# Designing a nanobody against a PH domain-containing protein from Hirschia

Target, the Hirschia PH domain-containing protein: MPKADMELDRWLKGLTQIIGEVLWRDWDPMDINEDPTSIDVYDPLVPGILRLLLNDAEPSEVADHLWKLEEEDLKLSVSQADTVDAANMLVNETHIYMDEHPQPNTYK

Starting nanobody (numbered sequentially, not by an antibody scheme): QVQLVESGGGLVQAEGSLRLSCLVSGDLFSPAVLGWYRQAPGKQREFVARIALLDITSYADSVRGRFTISKDNSKKTLYLQMGSLQPEDTAVYYCRLLLRGTYWGQGTQVTVSS

This is the structural model for those sequences.
Amino acid sequence: MPKADMELDRWLKGLTQIIGEVLWRDWDPMDINEDPTSIDVYDPLVPGILRLLLNDAEPSEVADHLWKLEEEDLKLSVSQADTVDAANMLVNETHIYMDEHPQPNTYK
Amino acid sequence: QVQLVESGGGLVQAEGSLRLSCLVSGDLFSPAVLGWYRQAPGKQREFVARIALLDITSYADSVRGRFTISKDNSKKTLYLQMGSLQPEDTAVYYCRLLLRGTYWGQGTQVTVSS
């Protein structure tokens, strides 16, 4: 891979990891995070959330997305406050990451 | 309470096939993350296959292309179709369910003879 593409791929993997960690540690609607072998259970949900965060979604938009996952895909009853808290965490951690790690390959 | 009961294990010759079943009792089947693990004598339990969220399947490299995981929500049953079996696949196979905790079955023995 060209060097610029490797830098962007590495940057995206870093943000992907942060999103996965927040989902498992702080969201966890399935209540499974006491089992460390479950650390990757929410990883299939990361791409959709990553796209929202890369498009500068507001916390309310992220919360709506999480709520749809809870209702439609997981079919679990989760407190709306917990969902909003997780959405705020996702946005805040993404902003911290982007402040510390400017997105590479901004030339196109 | 959730209980998992595996079945379908047995003795099979190399290159043979088996289908394992895991019947899940209780109300927590449909949203759960379901998987198969195995433990050979003297080894640690290892991942075999999983149906993750959004029905995305994952496989250990050692079984990719030979094993197929599937489920039937109406029967509350998880399956593992095992093809091209080799002696190295000999193990006790366990069903695992993740939802509001972690649940394991008692296991079913698969023995592949040369």

All structures and binding outcomes here were predicted by computer, not measured.

## CDR3 and CDR1

The first variant changed binder Leu98, which rested against target Ser38, to Ala. It ranked far lower than the start and was dropped. No reliable bound structure emerged, suggesting that a methyl group was too small to replace the packing that leucine supplied.

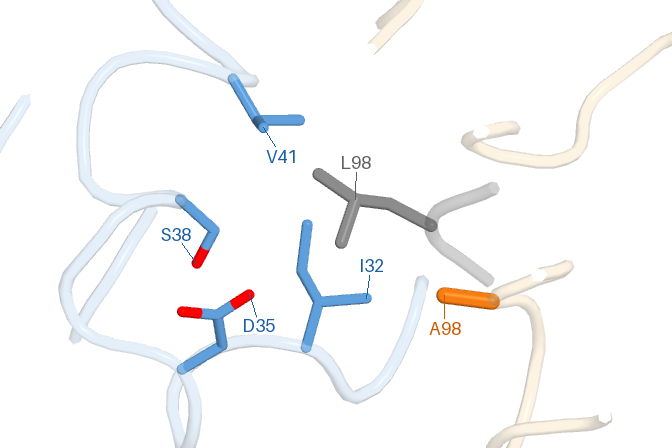
Leu98 to Ala, with the old side chain in gray, the new one in orange, and target Ile32, Asp35, Ser38 and Val41 in blue. Throughout, dashed lines are the polar contacts of just the one model drawn; the description keeps to bonds found in a majority of the models.

Next came Pro31 to Gly with Gly101 to Phe. The proline lay against target Leu74, and the glycine formed a backbone hydrogen bond with target Asp31. The calculation strongly disfavored the pair and could not place the binder confidently. A floppier CDR1 or a crowded CDR3 could have been responsible.

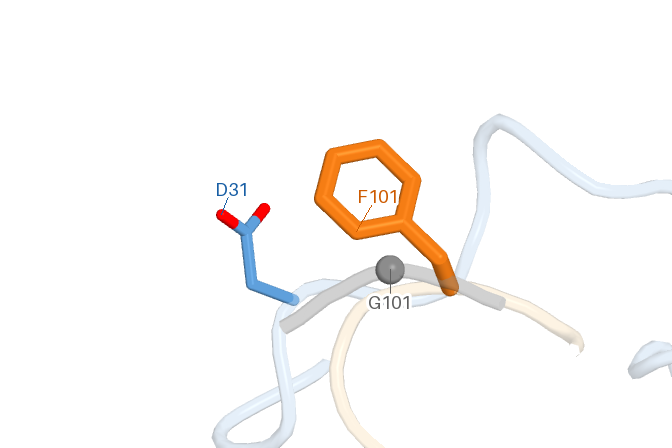
Gly101 to Phe, beside target Asp31.

Pro31 to Gln, on its own, again replaced the ring touching target Leu74. This variant ranked higher and became the working design. Gln31 hydrogen-bonded to the backbone of target Lys75, so the gain probably came from a polar interaction that proline could not offer.

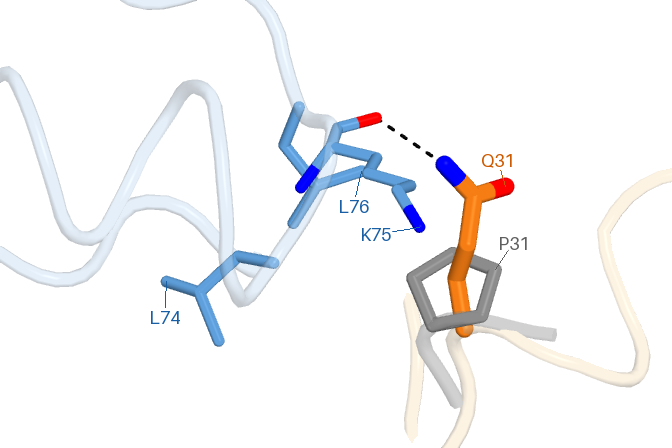
Pro31 to Gln, with target Leu74, Lys75 and Leu76.

## Charged residues around the site

Binder Arg96, which formed a salt bridge with target Asp35 and a hydrogen bond with Thr37, was changed to Asn. The ranking was essentially unchanged, and arginine stayed. Asn96 made no lasting contact, which implied that arginine's interactions brought little net benefit.

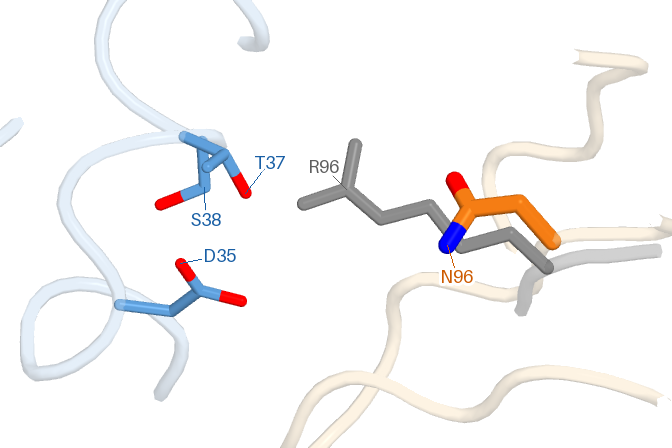
Arg96 to Asn, with target Asp35, Thr37 and Ser38.

Leu28 to Tyr, Ser30 to Glu and Ser58 to Lys together replaced binder residues that had no steady contact with the target. The calculation favored the set, and all three were carried forward. Glu30 formed a salt bridge with target Lys75 and Lys58 with target Asp40, while Tyr28 found no partner. Charge pairing was a plausible reason, but no change was isolated, and other contacts shifted too, including the loss of the backbone bond between binder Gly101 and target Asp31.

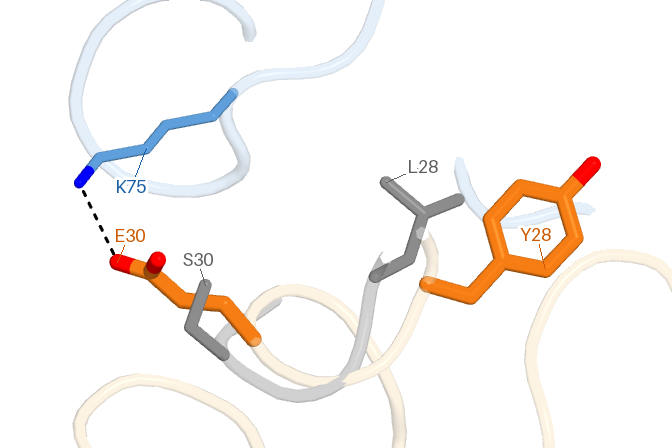
Ser30 to Glu and Leu28 to Tyr, with target Lys75.

## Along the binding loops

Another variant combined Ala32 to Leu, Leu98 to Phe and Gly101 to Val. Ala32 only grazed target Met30, Leu98 now sat against target Ile32 and Asp35, and Gly101 brushed target Asp31. It ranked far below the working design, with no dependable binding geometry. Every change added bulk, so crowding seemed likely.

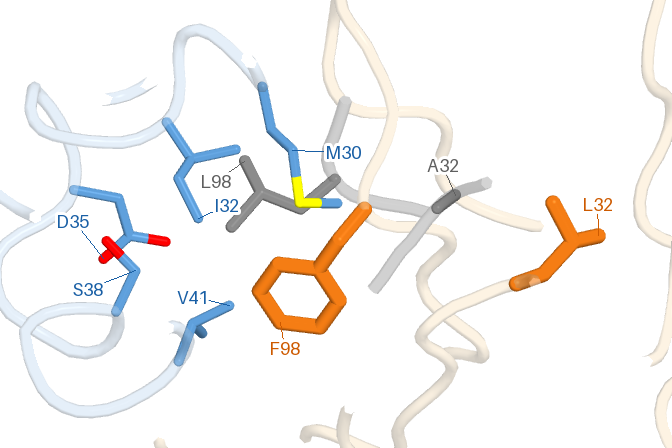
Leu98 to Phe and Ala32 to Leu, with target Met30, Ile32, Asp35, Ser38 and Val41.

Arg96 to Tyr replaced the binder side chain that paired with target Asp35. The calculation neither favored nor disfavored it, and it was not kept. Like asparagine, tyrosine made no steady contact, again suggesting that this arginine was dispensable.

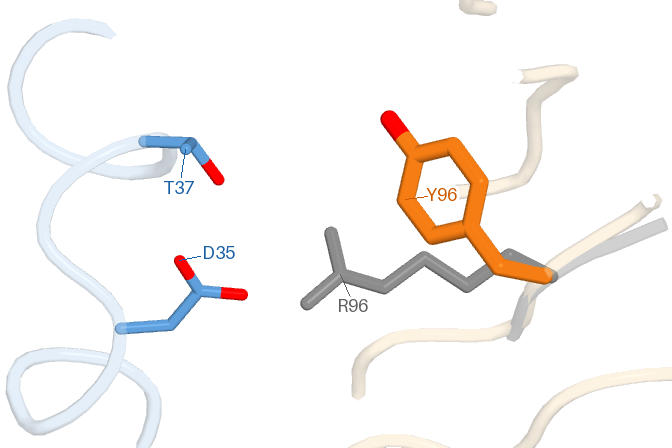
Arg96 to Tyr, with target Asp35 and Thr37.

Gln31 to Phe, Ala32 to Phe and Leu54 to Glu were then tried together. Gln31 leaned on target Leu76, Ala32 lightly touched target Met30, and Leu54 contacted target Asp73. This combination was heavily disfavored and gave no trustworthy complex. The rings may have overfilled the space at CDR1, or Glu54 may have been repelled by the target's Asp73.

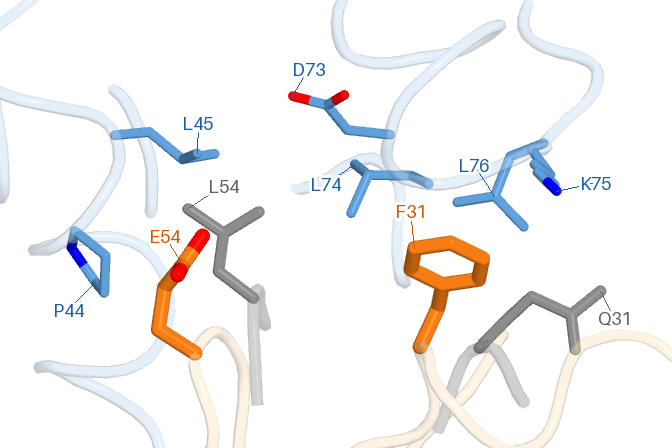
Gln31 to Phe and Leu54 to Glu, with target Pro44, Leu45 and Asp73 through Leu76.

The next set was Ile56 to Phe, Leu98 to Tyr and Arg100 to Tyr. Ile56 touched target Pro44, and Leu98 touched target Ile32 and Asp35. Arg100 lay against target Asp31 and hydrogen-bonded to the target backbone at Pro29, Met30 and Ser77. The variant ranked much lower, and its placement was uncertain. The aromatic rings may have fitted poorly, although no single change could be blamed.

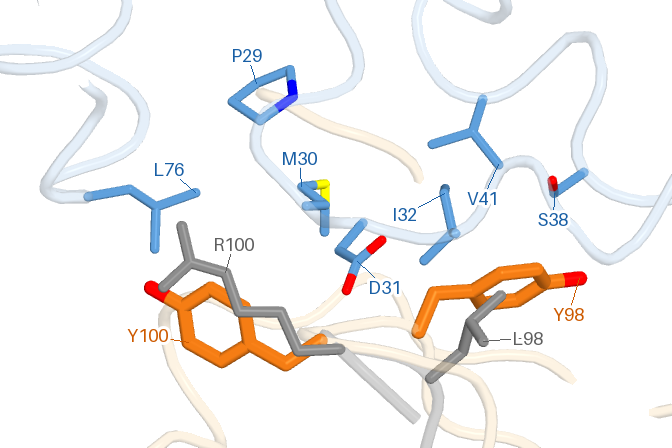
Arg100 to Tyr and Leu98 to Tyr, with target Pro29 through Ile32, Ser38, Val41 and Leu76.

## The hydrophobic patch and its polar neighbors

Leu53 to Ile was paired with Leu99 to Phe. Leu53 nestled among target Met30, Val41, Tyr42, Leu45 and Leu74, while Leu99 covered target Met30 and Leu76. The pair ranked higher and entered the working design.

Both new side chains kept the same partners. Elsewhere, binder Arg96 regained a hydrogen bond to target Thr37, while binder Glu30 lost its salt bridge and Arg100 its bonds to target Pro29 and Ser77. A snugger hydrophobic fit was possible, but the contacts did not show why the pair helped or which change mattered.

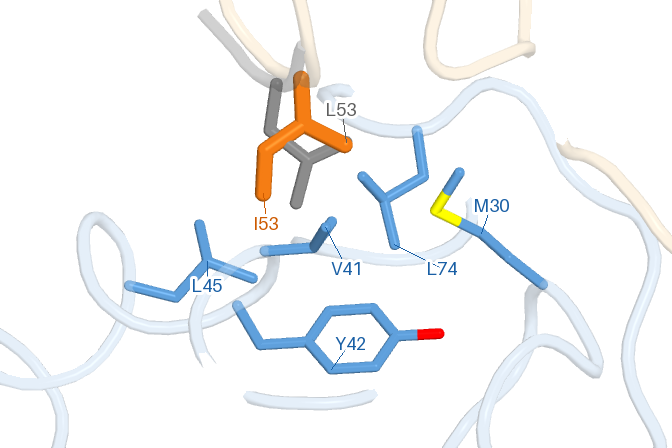
Leu53 to Ile, among target Met30, Val41, Tyr42, Leu45 and Leu74.

Binder Arg96, engaged with target Asp35 and Thr37, was then changed to Lys. The calculation favored lysine, and it was kept. It made the same salt bridge and hydrogen bond, and binder Gln31 gained packing against target Lys75. The local contacts did not explain the gain. Perhaps the shorter side chain made these bonds with less strain, giving a net benefit that arginine had not.

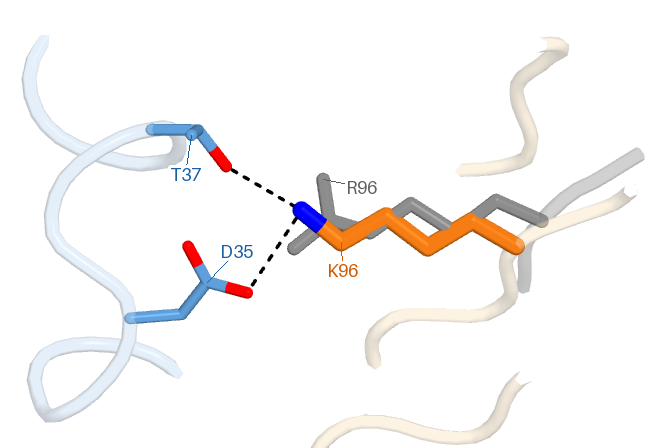
Arg96 to Lys, with target Asp35 and Thr37.

In CDR2, Arg50 to Tyr was combined with Ile53 to Trp. Arg50 had a salt bridge with target Asp40, and Ile53 occupied the hydrophobic patch. The result ranked far lower than the working design. Tyr50 hydrogen-bonded to target Asp40 and touched Val41, while Trp53 kept the patch contacts and also reached target Asp73. However, binder Gln31 lost its hold on target Lys75. The large indole may have shifted the binder, or the lost charge pair may have been costly.

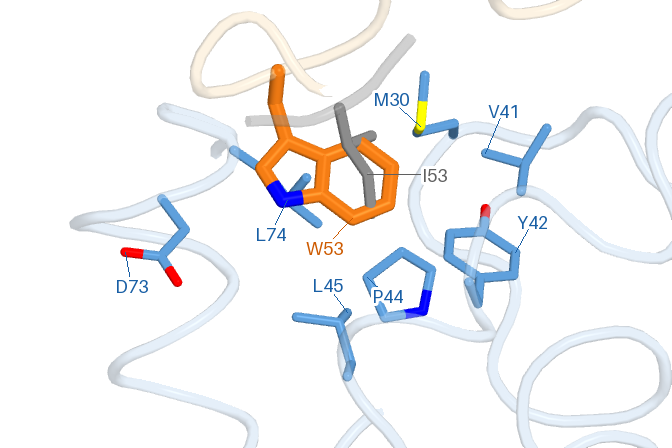
Ile53 to Trp, with target Met30, Val41, Tyr42, Pro44, Leu45, Asp73 and Leu74.

## CDR2 and CDR3 side chains

Binder Leu54, which lay against target Asp73, was changed to Pro. This was disfavored. Pro54 had no stable contact, and neighboring Ile53 lost touch with target Leu45. Proline probably both removed useful packing and altered the loop's shape.

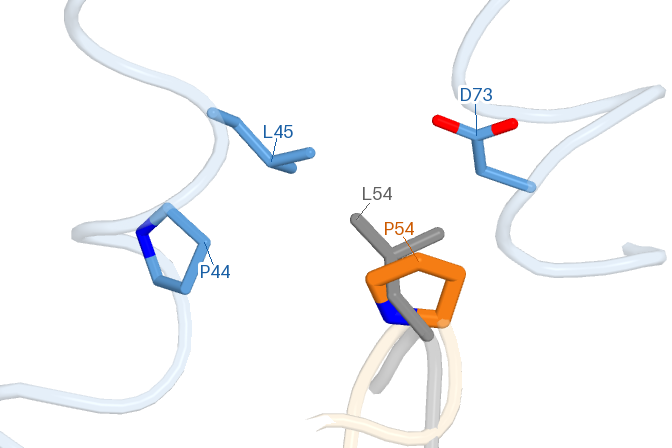
Leu54 to Pro, with target Pro44, Leu45 and Asp73.

Phe99 to Ala replaced the binder ring lying over target Met30 and Leu76. The variant ranked lower. Ala99 only skimmed target Met30 and Ile32, and binder Arg100 no longer rested on target Asp31. The position appeared to need a sizeable hydrophobic group.

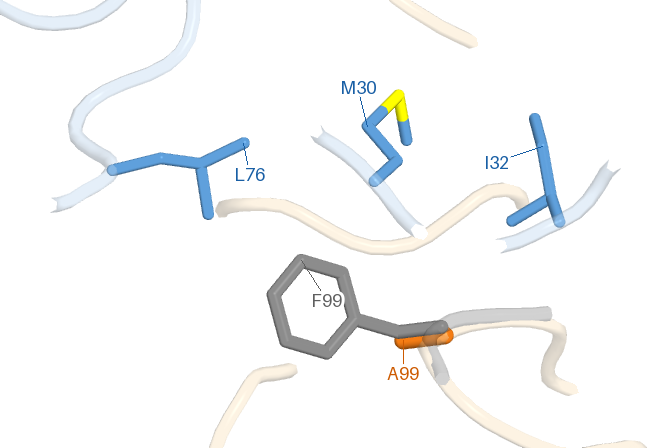
Phe99 to Ala, with target Met30, Ile32 and Leu76.

Binder Lys96, bonded to target Asp35 and Thr37, was changed to Leu. The calculation disfavored it, so lysine remained. Leucine could form neither bond and made no steady contact. Since asparagine and tyrosine had tied with arginine earlier, the advantage seemed specific to lysine rather than to any positive charge.

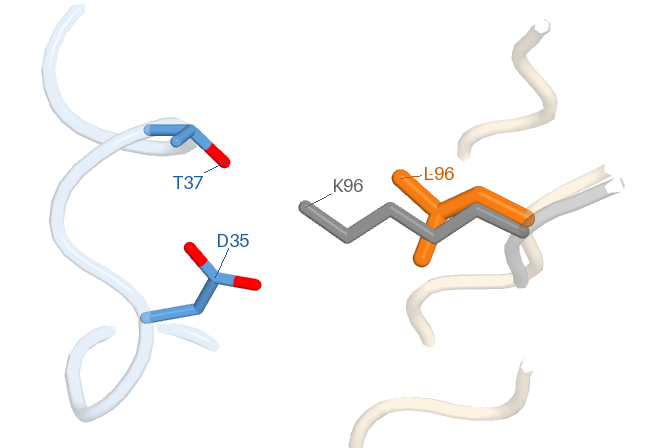
Lys96 to Leu, with target Asp35 and Thr37.

Leu54 to Gly was tried with Leu98 to Trp. Leu54 contacted target Asp73, and Leu98 sat among target Ile32, Asp35 and Ser38. This variant ranked much lower. Gly54 made no lasting contact, Trp98 traded target Asp35 for Val41, and binder Gln31 came away from target Leu76. Either change could have been responsible, through lost packing in CDR2 or excess bulk in CDR3.

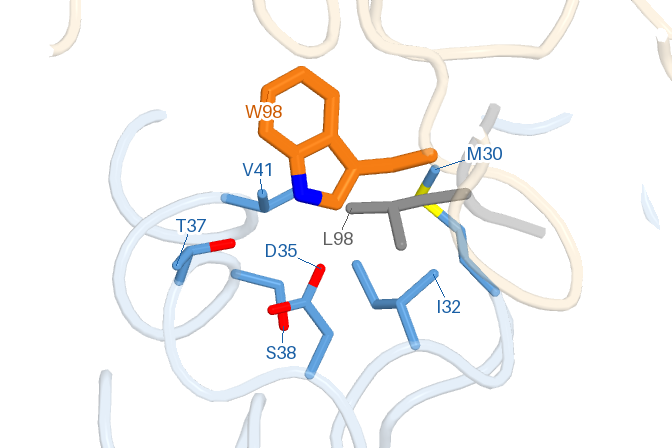
Leu98 to Trp, with target Met30, Ile32, Asp35, Thr37, Ser38 and Val41.

## The whole interface

The best design carried Leu28 to Tyr, Ser30 to Glu, Pro31 to Gln, Leu53 to Ile, Ser58 to Lys, Arg96 to Lys and Leu99 to Phe. It ranked far higher than the start. Its interface was confidently predicted and again included the salt bridge from binder Glu30 to target Lys75.

Final nanobody: QVQLVESGGGLVQAEGSLRLSCLVSGDYFEQAVLGWYRQAPGKQREFVARIAILDITKYADSVRGRFTISKDNSKKTLYLQMGSLQPEDTAVYYCKLLFRGTYWGQGTQVTVSS

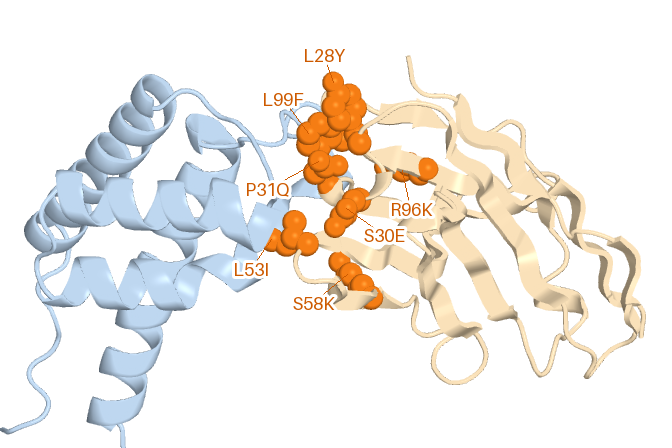
The final complex, with the target in pale blue, the binder in pale orange, and side chains that differ from the start as orange spheres.

The predictions favored a binder with a well-fitted hydrophobic center: Ile53 in the patch around target Val41, Tyr42 and Leu74, Phe99 over target Met30 and Leu76, and leucine at binder positions 54 and 98. Around that center, they favored Gln31 bonding to the backbone of target Lys75, and Lys96 pairing with target Asp35 and Thr37. The best design also matched binder Glu30 to target Lys75 and binder Arg50 and Lys58 to target Asp40, and bonded the backbone of binder Arg100 to target Met30 and Asp31, although none of these was tested alone.

The calculation disfavored alanine at binder positions 98 and 99, proline at 54, and leucine in place of Lys96. Aromatic residues at 98, tryptophan at 53 and larger side chains at 32 or 101 also looked worth avoiding, though that evidence came only from combined changes.